# Changing a nanobody against acylphosphatase

The target is acylphosphatase from Gammaproteobacteria.

Target sequence: MAAIIKKAIVKGRVQGVFYRASTREKALSLELCGYAKNLSDGSVEVLAQGEGDKVEELMQWLWTGSPASDVSAVTLLETVEEPGFTSFTTA

Starting nanobody, numbered sequentially along the chain: EVQLVESGGGLVQPGRSLTLSCAASGFTISTYTMGWYRQAPGKQRELVAAIFDGRAKYADSVKGRFTISRDNAKNSIYLQMNSLRPEDTALYYCAAENLGPSSKTYWGQGTQVTVSS

Co-folded model of the target and the binder:
């Protein structure tokens, strides 16, 4: 398979601080597809699909986030979703 | 209808200052995180400043030079840009985001800032 998928849960002050929008801009610069989604518990779920090195770069960047955010944890999850994304969205 | 309207852009020489304004309508800015993004030619947009609940945060590239402020009575935010450099040349967008799982980011149309001699 040419592309990999990784999913992470990002905790901290990460909602209402442009975290999802900044994650989208970073992902697009890395030519990745997927999404950044606000969860009801205050965390952000990020799924990225694309070239392995670029996906890893995004996962490391999630610790930085937007200038307004304050990330306390990034937890990688086992992915079970098939590749199928054609863009990077926020939700 | 949510609207964000930027103004104050222009052509300036390096080392000079500009103040950008963003007037919001269709919502009250006091419950939103307000911010400024910029997009230089050939680059993705980047957040340069944000303000929520009296706290301001900045990208490292603009700390000490840019100041974001808010006037709730005028439903507006501002970006004071000092010591401008050619690399600050960009289209500057006002943005707004509220809390919650259904929130979205709203964008203005942008105002151009060009810094050149």
């Amino acid at each position: 398979m040419a592309a990999i998928i990784k999913k992470a849960i990002v905790k901290g002050r990460v909602q209402g601080v442009f975290y999802r929008a900044s994650t989208r801009e970073k992902a697009l610069s890395l030519e990745l597809c997927g999404y950044a989604k606000n969860l009801s518990d205050g965390s952000v779920e990020v799924l990225a699909q694309g070239e392995g090195d670029k996906v890893e770069e995004l996962m490391q960047w999630l610790w930085t986030g937007s200038p307004a955010s304050d990330v306390s944890a990034v937890t990688l999850l086992e992915t079970v979703e098939e590749p199928g994304f054609t863009s990077f969205t926020t939700a | 209808e949510v609207q964000l309207v930027e103004s104050g852009g222009g052509l300036v020489q390096p080392g000079r200052s500009l103040t950008l304004s963003c007037a919001a309508s269709g919502f009250t800015i006091s419950t939103y995180t307000m911010g400024w993004y910029r997009q230089a030619p050939g680059k993705q947009r980047e957040l340069v400043a944000a303000i929520f609940d009296g706290r301001a945060k900045y990208a490292d590239s603009v700390k000490g030079r840019f100041t974001i402020s808010r006037d709730n009575a005028k439903n507006s935010i501002y970006l004071q840009m000092n010591s401008l450099r050619p690399e600050d040349t960009a289209l500057y967008y006002c943005a707004a985001e509220n809390l919650g799982p259904s929130s979205k980011t709203y964008w203005g149309q942008g105002t151009q800032v060009t810094v050149s001699s």

Binding has not been measured, and every structure and outcome here is a computed prediction.

## Mutant 1

Is changing the nanobody's Lys57 to Ser and Ser103 to Pro worth pursuing?

Result: No, predicted binding is worse, so the starting design remains the reference, the best so far. There, Lys57 in CDR2 rests against target Pro67 and Ala68, while Ser103 in CDR3 hydrogen-bonds to target Arg20. Proline's lack of a hydroxyl may matter, but the mutant cannot be placed reliably.

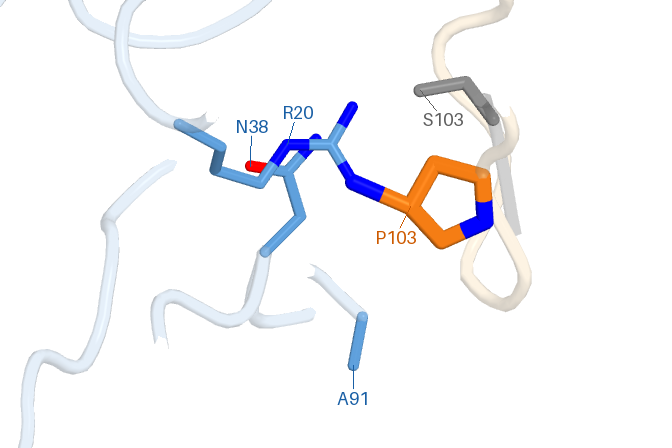
Ser103 to Pro with target Arg20, Asn38 and Ala91 (old side chain gray, new orange, target blue). Throughout, dashed lines are the polar contacts of just the one model drawn; the discussion ignores those that don't recur across predictions.

## Mutant 2

Should we expect Asn98 to Gln and Leu99 to Glu to boost binding?

Result: Yes, a large boost is predicted, and both CDR3 changes enter the reference. Position 98 stays peripheral, but Glu99 packs against target Gln15, which leucine only grazes. The binder's Gly100 gains a backbone hydrogen bond to that glutamine, and Thr33 gains packing on target Gly16, suggesting better-seated loops.

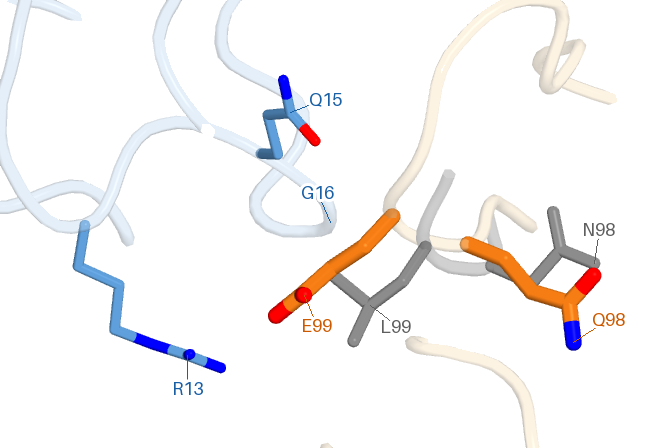
Leu99 to Glu and Asn98 to Gln with target Arg13, Gln15 and Gly16.

## Mutant 3

Do Pro101 to Ile and Ser103 to Glu hurt binding?

Result: Yes, they hurt predicted binding. Ile101 in CDR3 keeps proline's contact with target Ser40 and adds neighboring Leu39. However, Glu103 loses serine's side-chain hydrogen bonds to target Arg20 and Asn38, which may outweigh the extra packing.

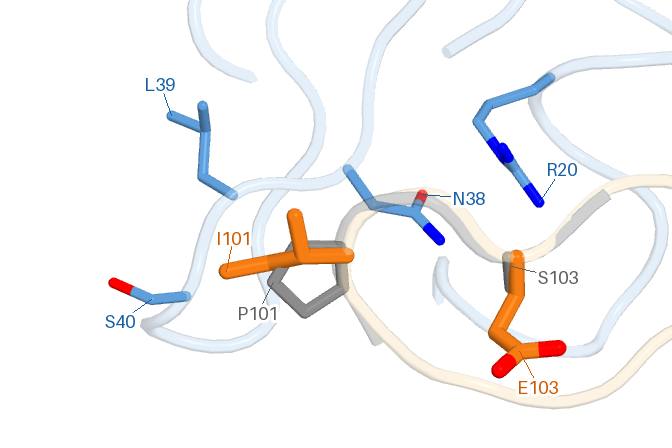
Pro101 to Ile and Ser103 to Glu with target Arg20, Asn38, Leu39 and Ser40.

## Mutant 4

Is combining Arg55 to Thr with Ser102 to Asp worthwhile?

Result: Yes, modelled binding is better, making this the reference. Thr55 in CDR2 makes no lasting contact but removes a positive charge near target Arg13, plausibly easing repulsion. The binder's Phe52 now packs against that arginine. Position 102 in CDR3 only brushes target Ala91 either way, though its contribution cannot be separated.

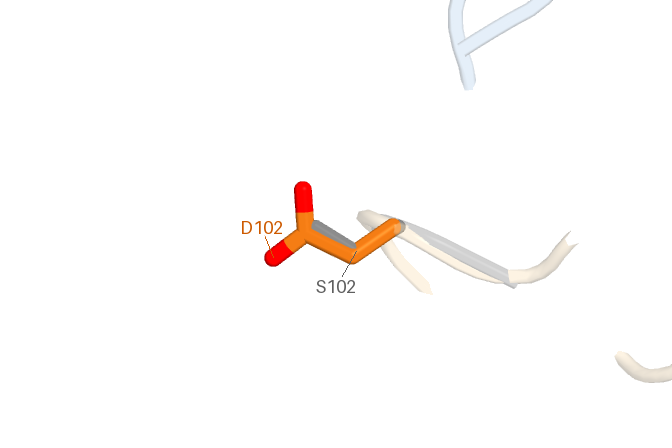
Ser102 to Asp, with no target residue near enough to draw.

## Mutant 5

Should Thr33 to Leu, Phe52 to Ile and Ser103 to Phe strengthen binding?

Result: No, expect a decline. Leu33 in CDR1 keeps threonine's packing but loses its hydrogen bond to the backbone of target Gly16. Phe103 gives up the bonds to target Arg20 and Asn38, and position 52 in CDR2 shifts from target Arg13 to Val17 and Ala68. The missing hydroxyls are a plausible cause.

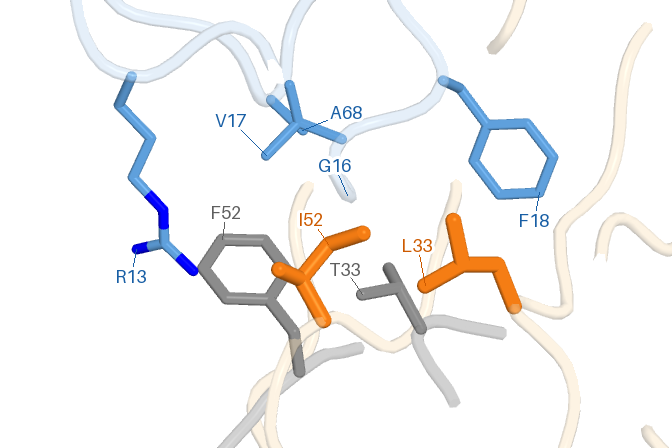
Phe52 to Ile and Thr33 to Leu with target Arg13, Gly16, Val17 and Ala68.

## Mutant 6

Do Phe52 to Ile, Asp53 to Gly and Tyr58 to Phe harm binding?

Result: No, they are predicted to help, and these CDR2 changes join the reference. Ile52 trades packing on target Arg13 for glancing contacts, Gly53 loses aspartate's faint touch there, and position 58 still skims target Pro67. The contacts do not explain the gain.

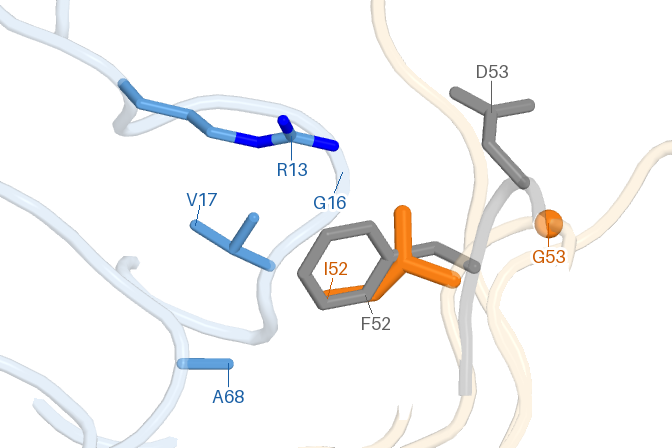
Phe52 to Ile and Asp53 to Gly with target Arg13, Gly16, Val17 and Ala68.

## Mutant 7

Is Glu97 to Val with Ser103 to His worth pursuing?

Result: No, computed binding is far worse. Glu97 in CDR3 forms a salt bridge with target Arg20 and hydrogen-bonds to the backbone of target Val17 and Phe18. Valine preserves only the packing, and His103 holds the arginine through its backbone alone. Losing this polar network probably explains the drop.

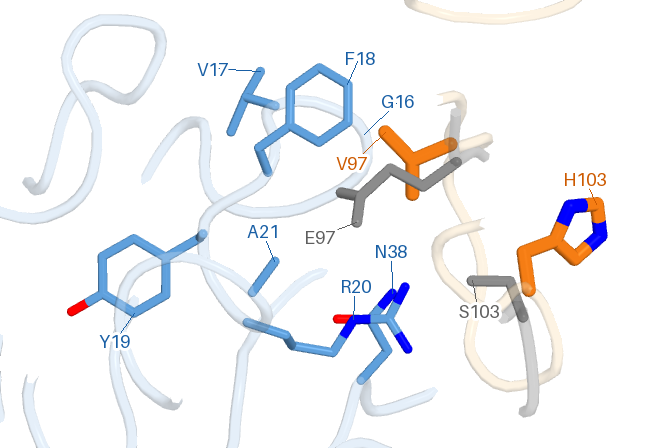
Glu97 to Val and Ser103 to His with target Val17, Phe18 and Arg20.

## Mutant 8

Can we expect a boost from Glu97 to Tyr and Pro101 to Ile?

Result: No, expect a steep decline. No dependable binding arrangement emerges, so the new contacts are unknown. Bulky, neutral tyrosine presumably cannot replace the carboxylate that pairs with target Arg20.

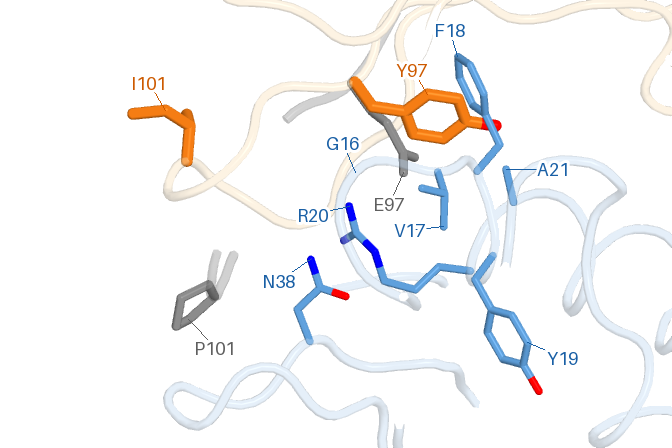
Glu97 to Tyr and Pro101 to Ile, overlaid on the reference pose, with target Phe18 and Arg20.

## Mutant 9

Do Ala50 to Ile, Gln98 to Tyr and Ser103 to Asp hurt binding?

Result: Yes, predicted binding suffers greatly. Ile50 in CDR2 keeps target Phe18 and reaches Ala68, but the binder's framework Leu47 and Tyr37 lose their packing on target Phe18 and bond to target Ser22, respectively. This suggests crowding. Asp103 also loses serine's side-chain bond to target Arg20, while Tyr98 remains marginal.

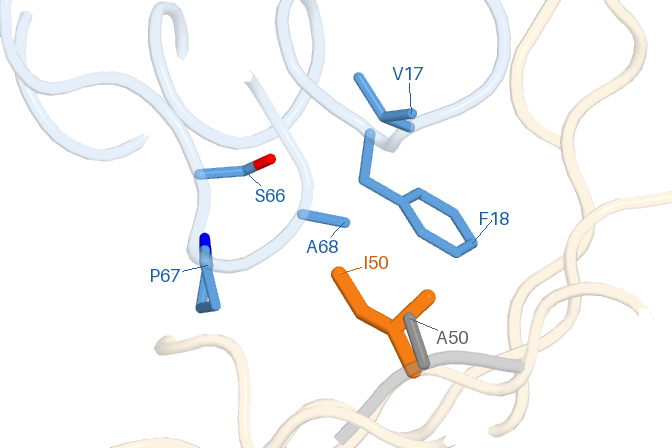
Ala50 to Ile with target Phe18, Pro67 and Ala68.

## Mutant 10

Are Thr33 to Met, Lys57 to Tyr and Glu99 to Thr worth taking further?

Result: No, modelled binding is much weaker. Tyr57 adds a hydrogen bond to target Arg13, and Thr99 still meets target Gln15. Met33, however, loses both the bond and the packing at target Gly16, where a short polar side chain may fit better.

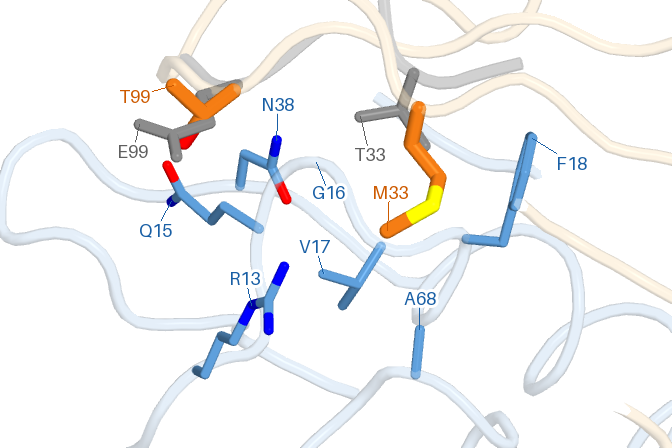
Thr33 to Met and Glu99 to Thr with target Gln15, Gly16 and Phe18.

## Mutant 11

Should Ile52 to Phe, Phe58 to Tyr and Glu99 to Leu boost binding?

Result: No, a large decline is predicted for these reversions. Positions 52 and 58 touch only lightly, before and after. Leu99 packs on target Gly16 instead of Gln15, and the binder's Gly100 loses its bond to that glutamine. This echoes mutant 2 in reverse, suggesting that position 99 helps seat the loop.

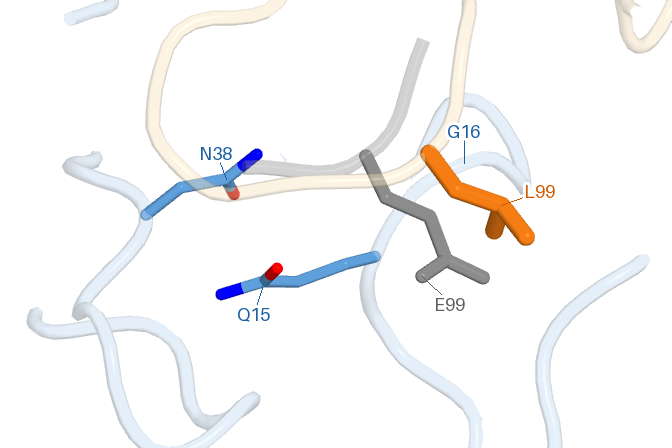
Glu99 to Leu with target Gln15, Gly16 and Asn38.

## Mutant 12

Do Lys57 to Met and Gly100 to Ile impair binding?

Result: Yes, severely, according to the prediction. Met57 adds packing on target Pro67, but Ile100 loses the backbone bond to target Gln15 while keeping that to Asn38. The binder's Glu97 also loses its bond to target Val17. The loop may need glycine's flexibility.

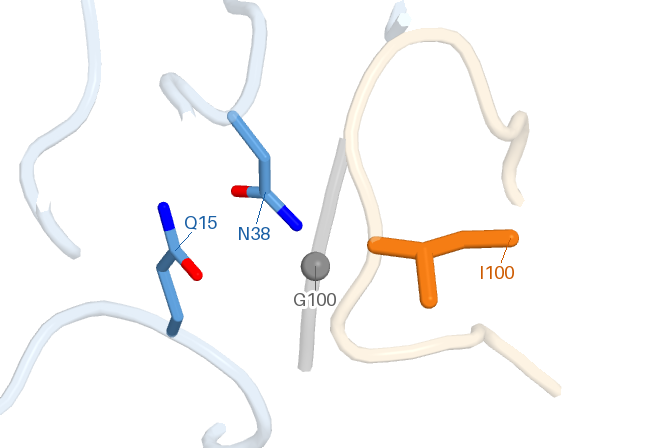
Gly100 to Ile with target Gln15 and Asn38.

## Mutant 13

Are Gly35 to Glu, Glu97 to Leu and Glu99 to Tyr worth pursuing?

Result: No, predicted binding is far poorer, and the complex is too uncertain to assign contacts. Leu97 cannot form the salt bridge to target Arg20. Glu35 in CDR1 may also force a charge against target Phe18, which glycine scarcely reaches.

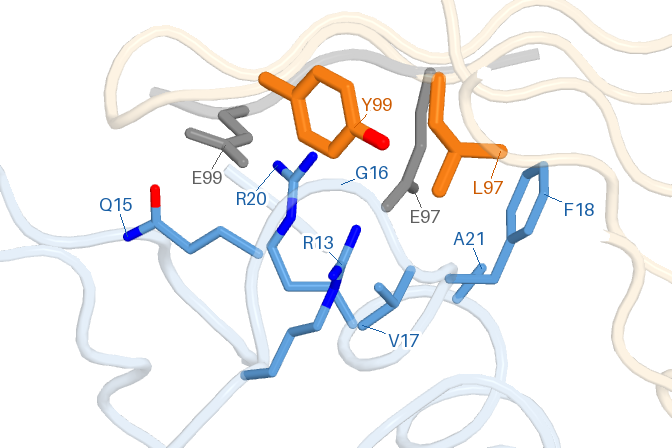
Glu97 to Leu and Glu99 to Tyr, overlaid on the reference pose, with target Gln15, Phe18 and Arg20.

## Mutant 14

Should we expect gains from Gly35 to Val, Glu97 to Met and Ser103 to Tyr?

Result: No, expect a sharp fall in binding, again without a reliable placement. The side chains that bond to target Arg20 are replaced, and Val35 may crowd target Phe18. No single change can be blamed.

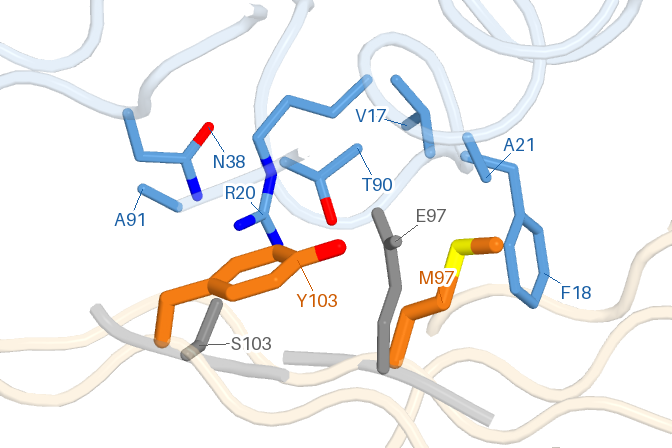
Glu97 to Met and Ser103 to Tyr, overlaid on the reference pose, with target Phe18, Arg20 and Asn38.

## Mutant 15

Do Thr33 to Glu and Glu99 to Ala hurt binding?

Result: Yes, they lower computed binding. Ala99 retains packing on target Gln15, whereas Glu33 loses the hydrogen bond to target Gly16 and the contact with Phe18. Position 33 seems the likelier cause, since a charged carboxylate cannot donate a hydrogen bond as threonine can.

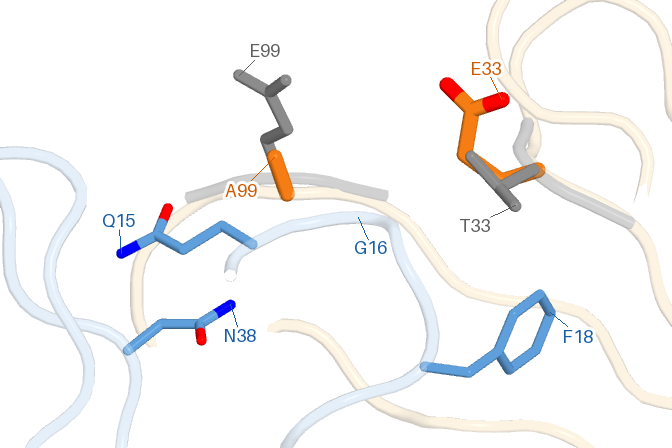
Thr33 to Glu and Glu99 to Ala with target Gln15, Gly16 and Phe18.

## Mutant 16

Is combining Glu99 to Met, Asp102 to Ile and Thr105 to Val worthwhile?

Result: No, it is predicted to bind worse. Val105 in CDR3 keeps target Phe18 and adds Ala21, but neither Met99 nor Ile102 holds a stable contact. The binder's Gly100 releases target Gln15 and its Pro101 leaves target Ser40, suggesting a loosened loop.

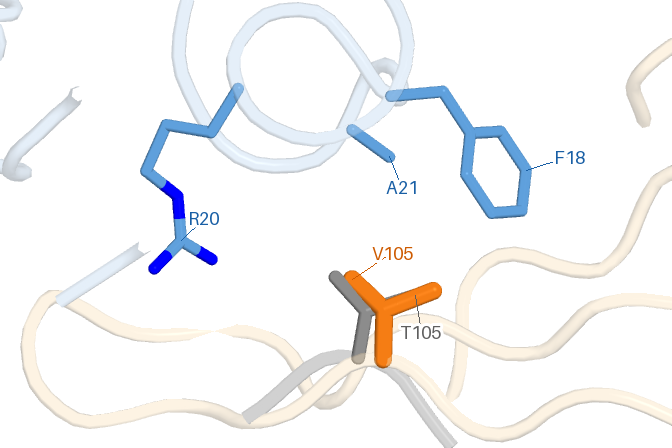
Thr105 to Val with target Phe18, Arg20 and Ala21.

## Mutant 17

Should Gln98 to Tyr, Pro101 to Glu and Thr105 to Leu improve binding?

Result: No, expect a large decline. Tyr98 loses glutamine's light contacts, Glu101 leaves target Ser40, and Leu105 exchanges target Phe18 for Ala21 and Thr90. The binder's Glu99 and Gly100 also lose their hold on target Gln15, so the disruption appears to spread along CDR3.

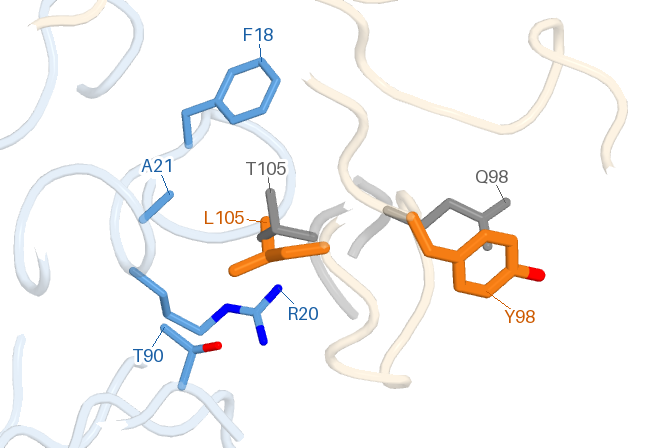
Thr105 to Leu and Gln98 to Tyr with target Phe18, Arg20, Ala21 and Thr90.

## The final design

Mutant 6 is the overall best, with far better predicted binding than the start. It carries Phe52 to Ile, Asp53 to Gly, Arg55 to Thr, Tyr58 to Phe, Asn98 to Gln, Leu99 to Glu and Ser102 to Asp.

Final sequence: EVQLVESGGGLVQPGRSLTLSCAASGFTISTYTMGWYRQAPGKQRELVAAIIGGTAKFADSVKGRFTISRDNAKNSIYLQMNSLRPEDTALYYCAAEQEGPDSKTYWGQGTQVTVSS

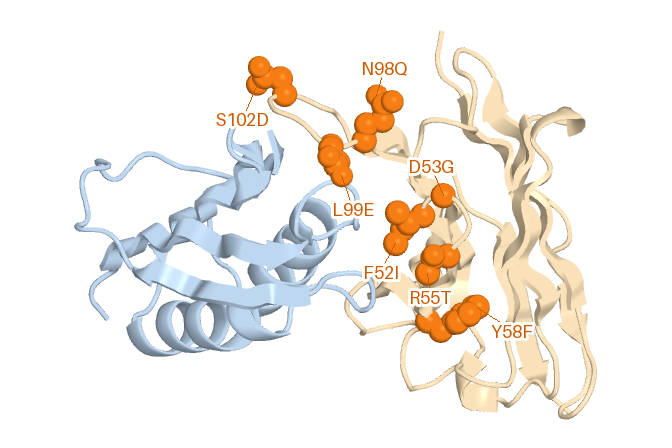
The final complex, with the target pale blue, the binder pale orange and side chains that differ from the start as orange spheres.

## What this target wants

Every mutant combines changes, so preferences at single positions are inferences. The predictions favor surrounding target Phe18 with the binder's Thr33, Tyr37, Leu47, Ala50, Ala95 and Thr105, with little bulk at 35 and 50. Framework Arg45 adds a salt bridge to target Glu25.

They also favor specific polar groups: a carboxylate at 97 for target Arg20 and the nearby backbone, and small hydroxyl side chains at 33 and 103 for target Gly16 and Arg20. The binder's Glu99, Gly100 and Pro101 hold CDR3 against target Gln15, Asn38 and Ser40, although threonine and alanine at 99 also keep the local contact.

The predictions argue against a positive charge at 55 near target Arg13, bulk at 100, and trading the hydrogen bonds at 33, 97 or 103 for extra packing.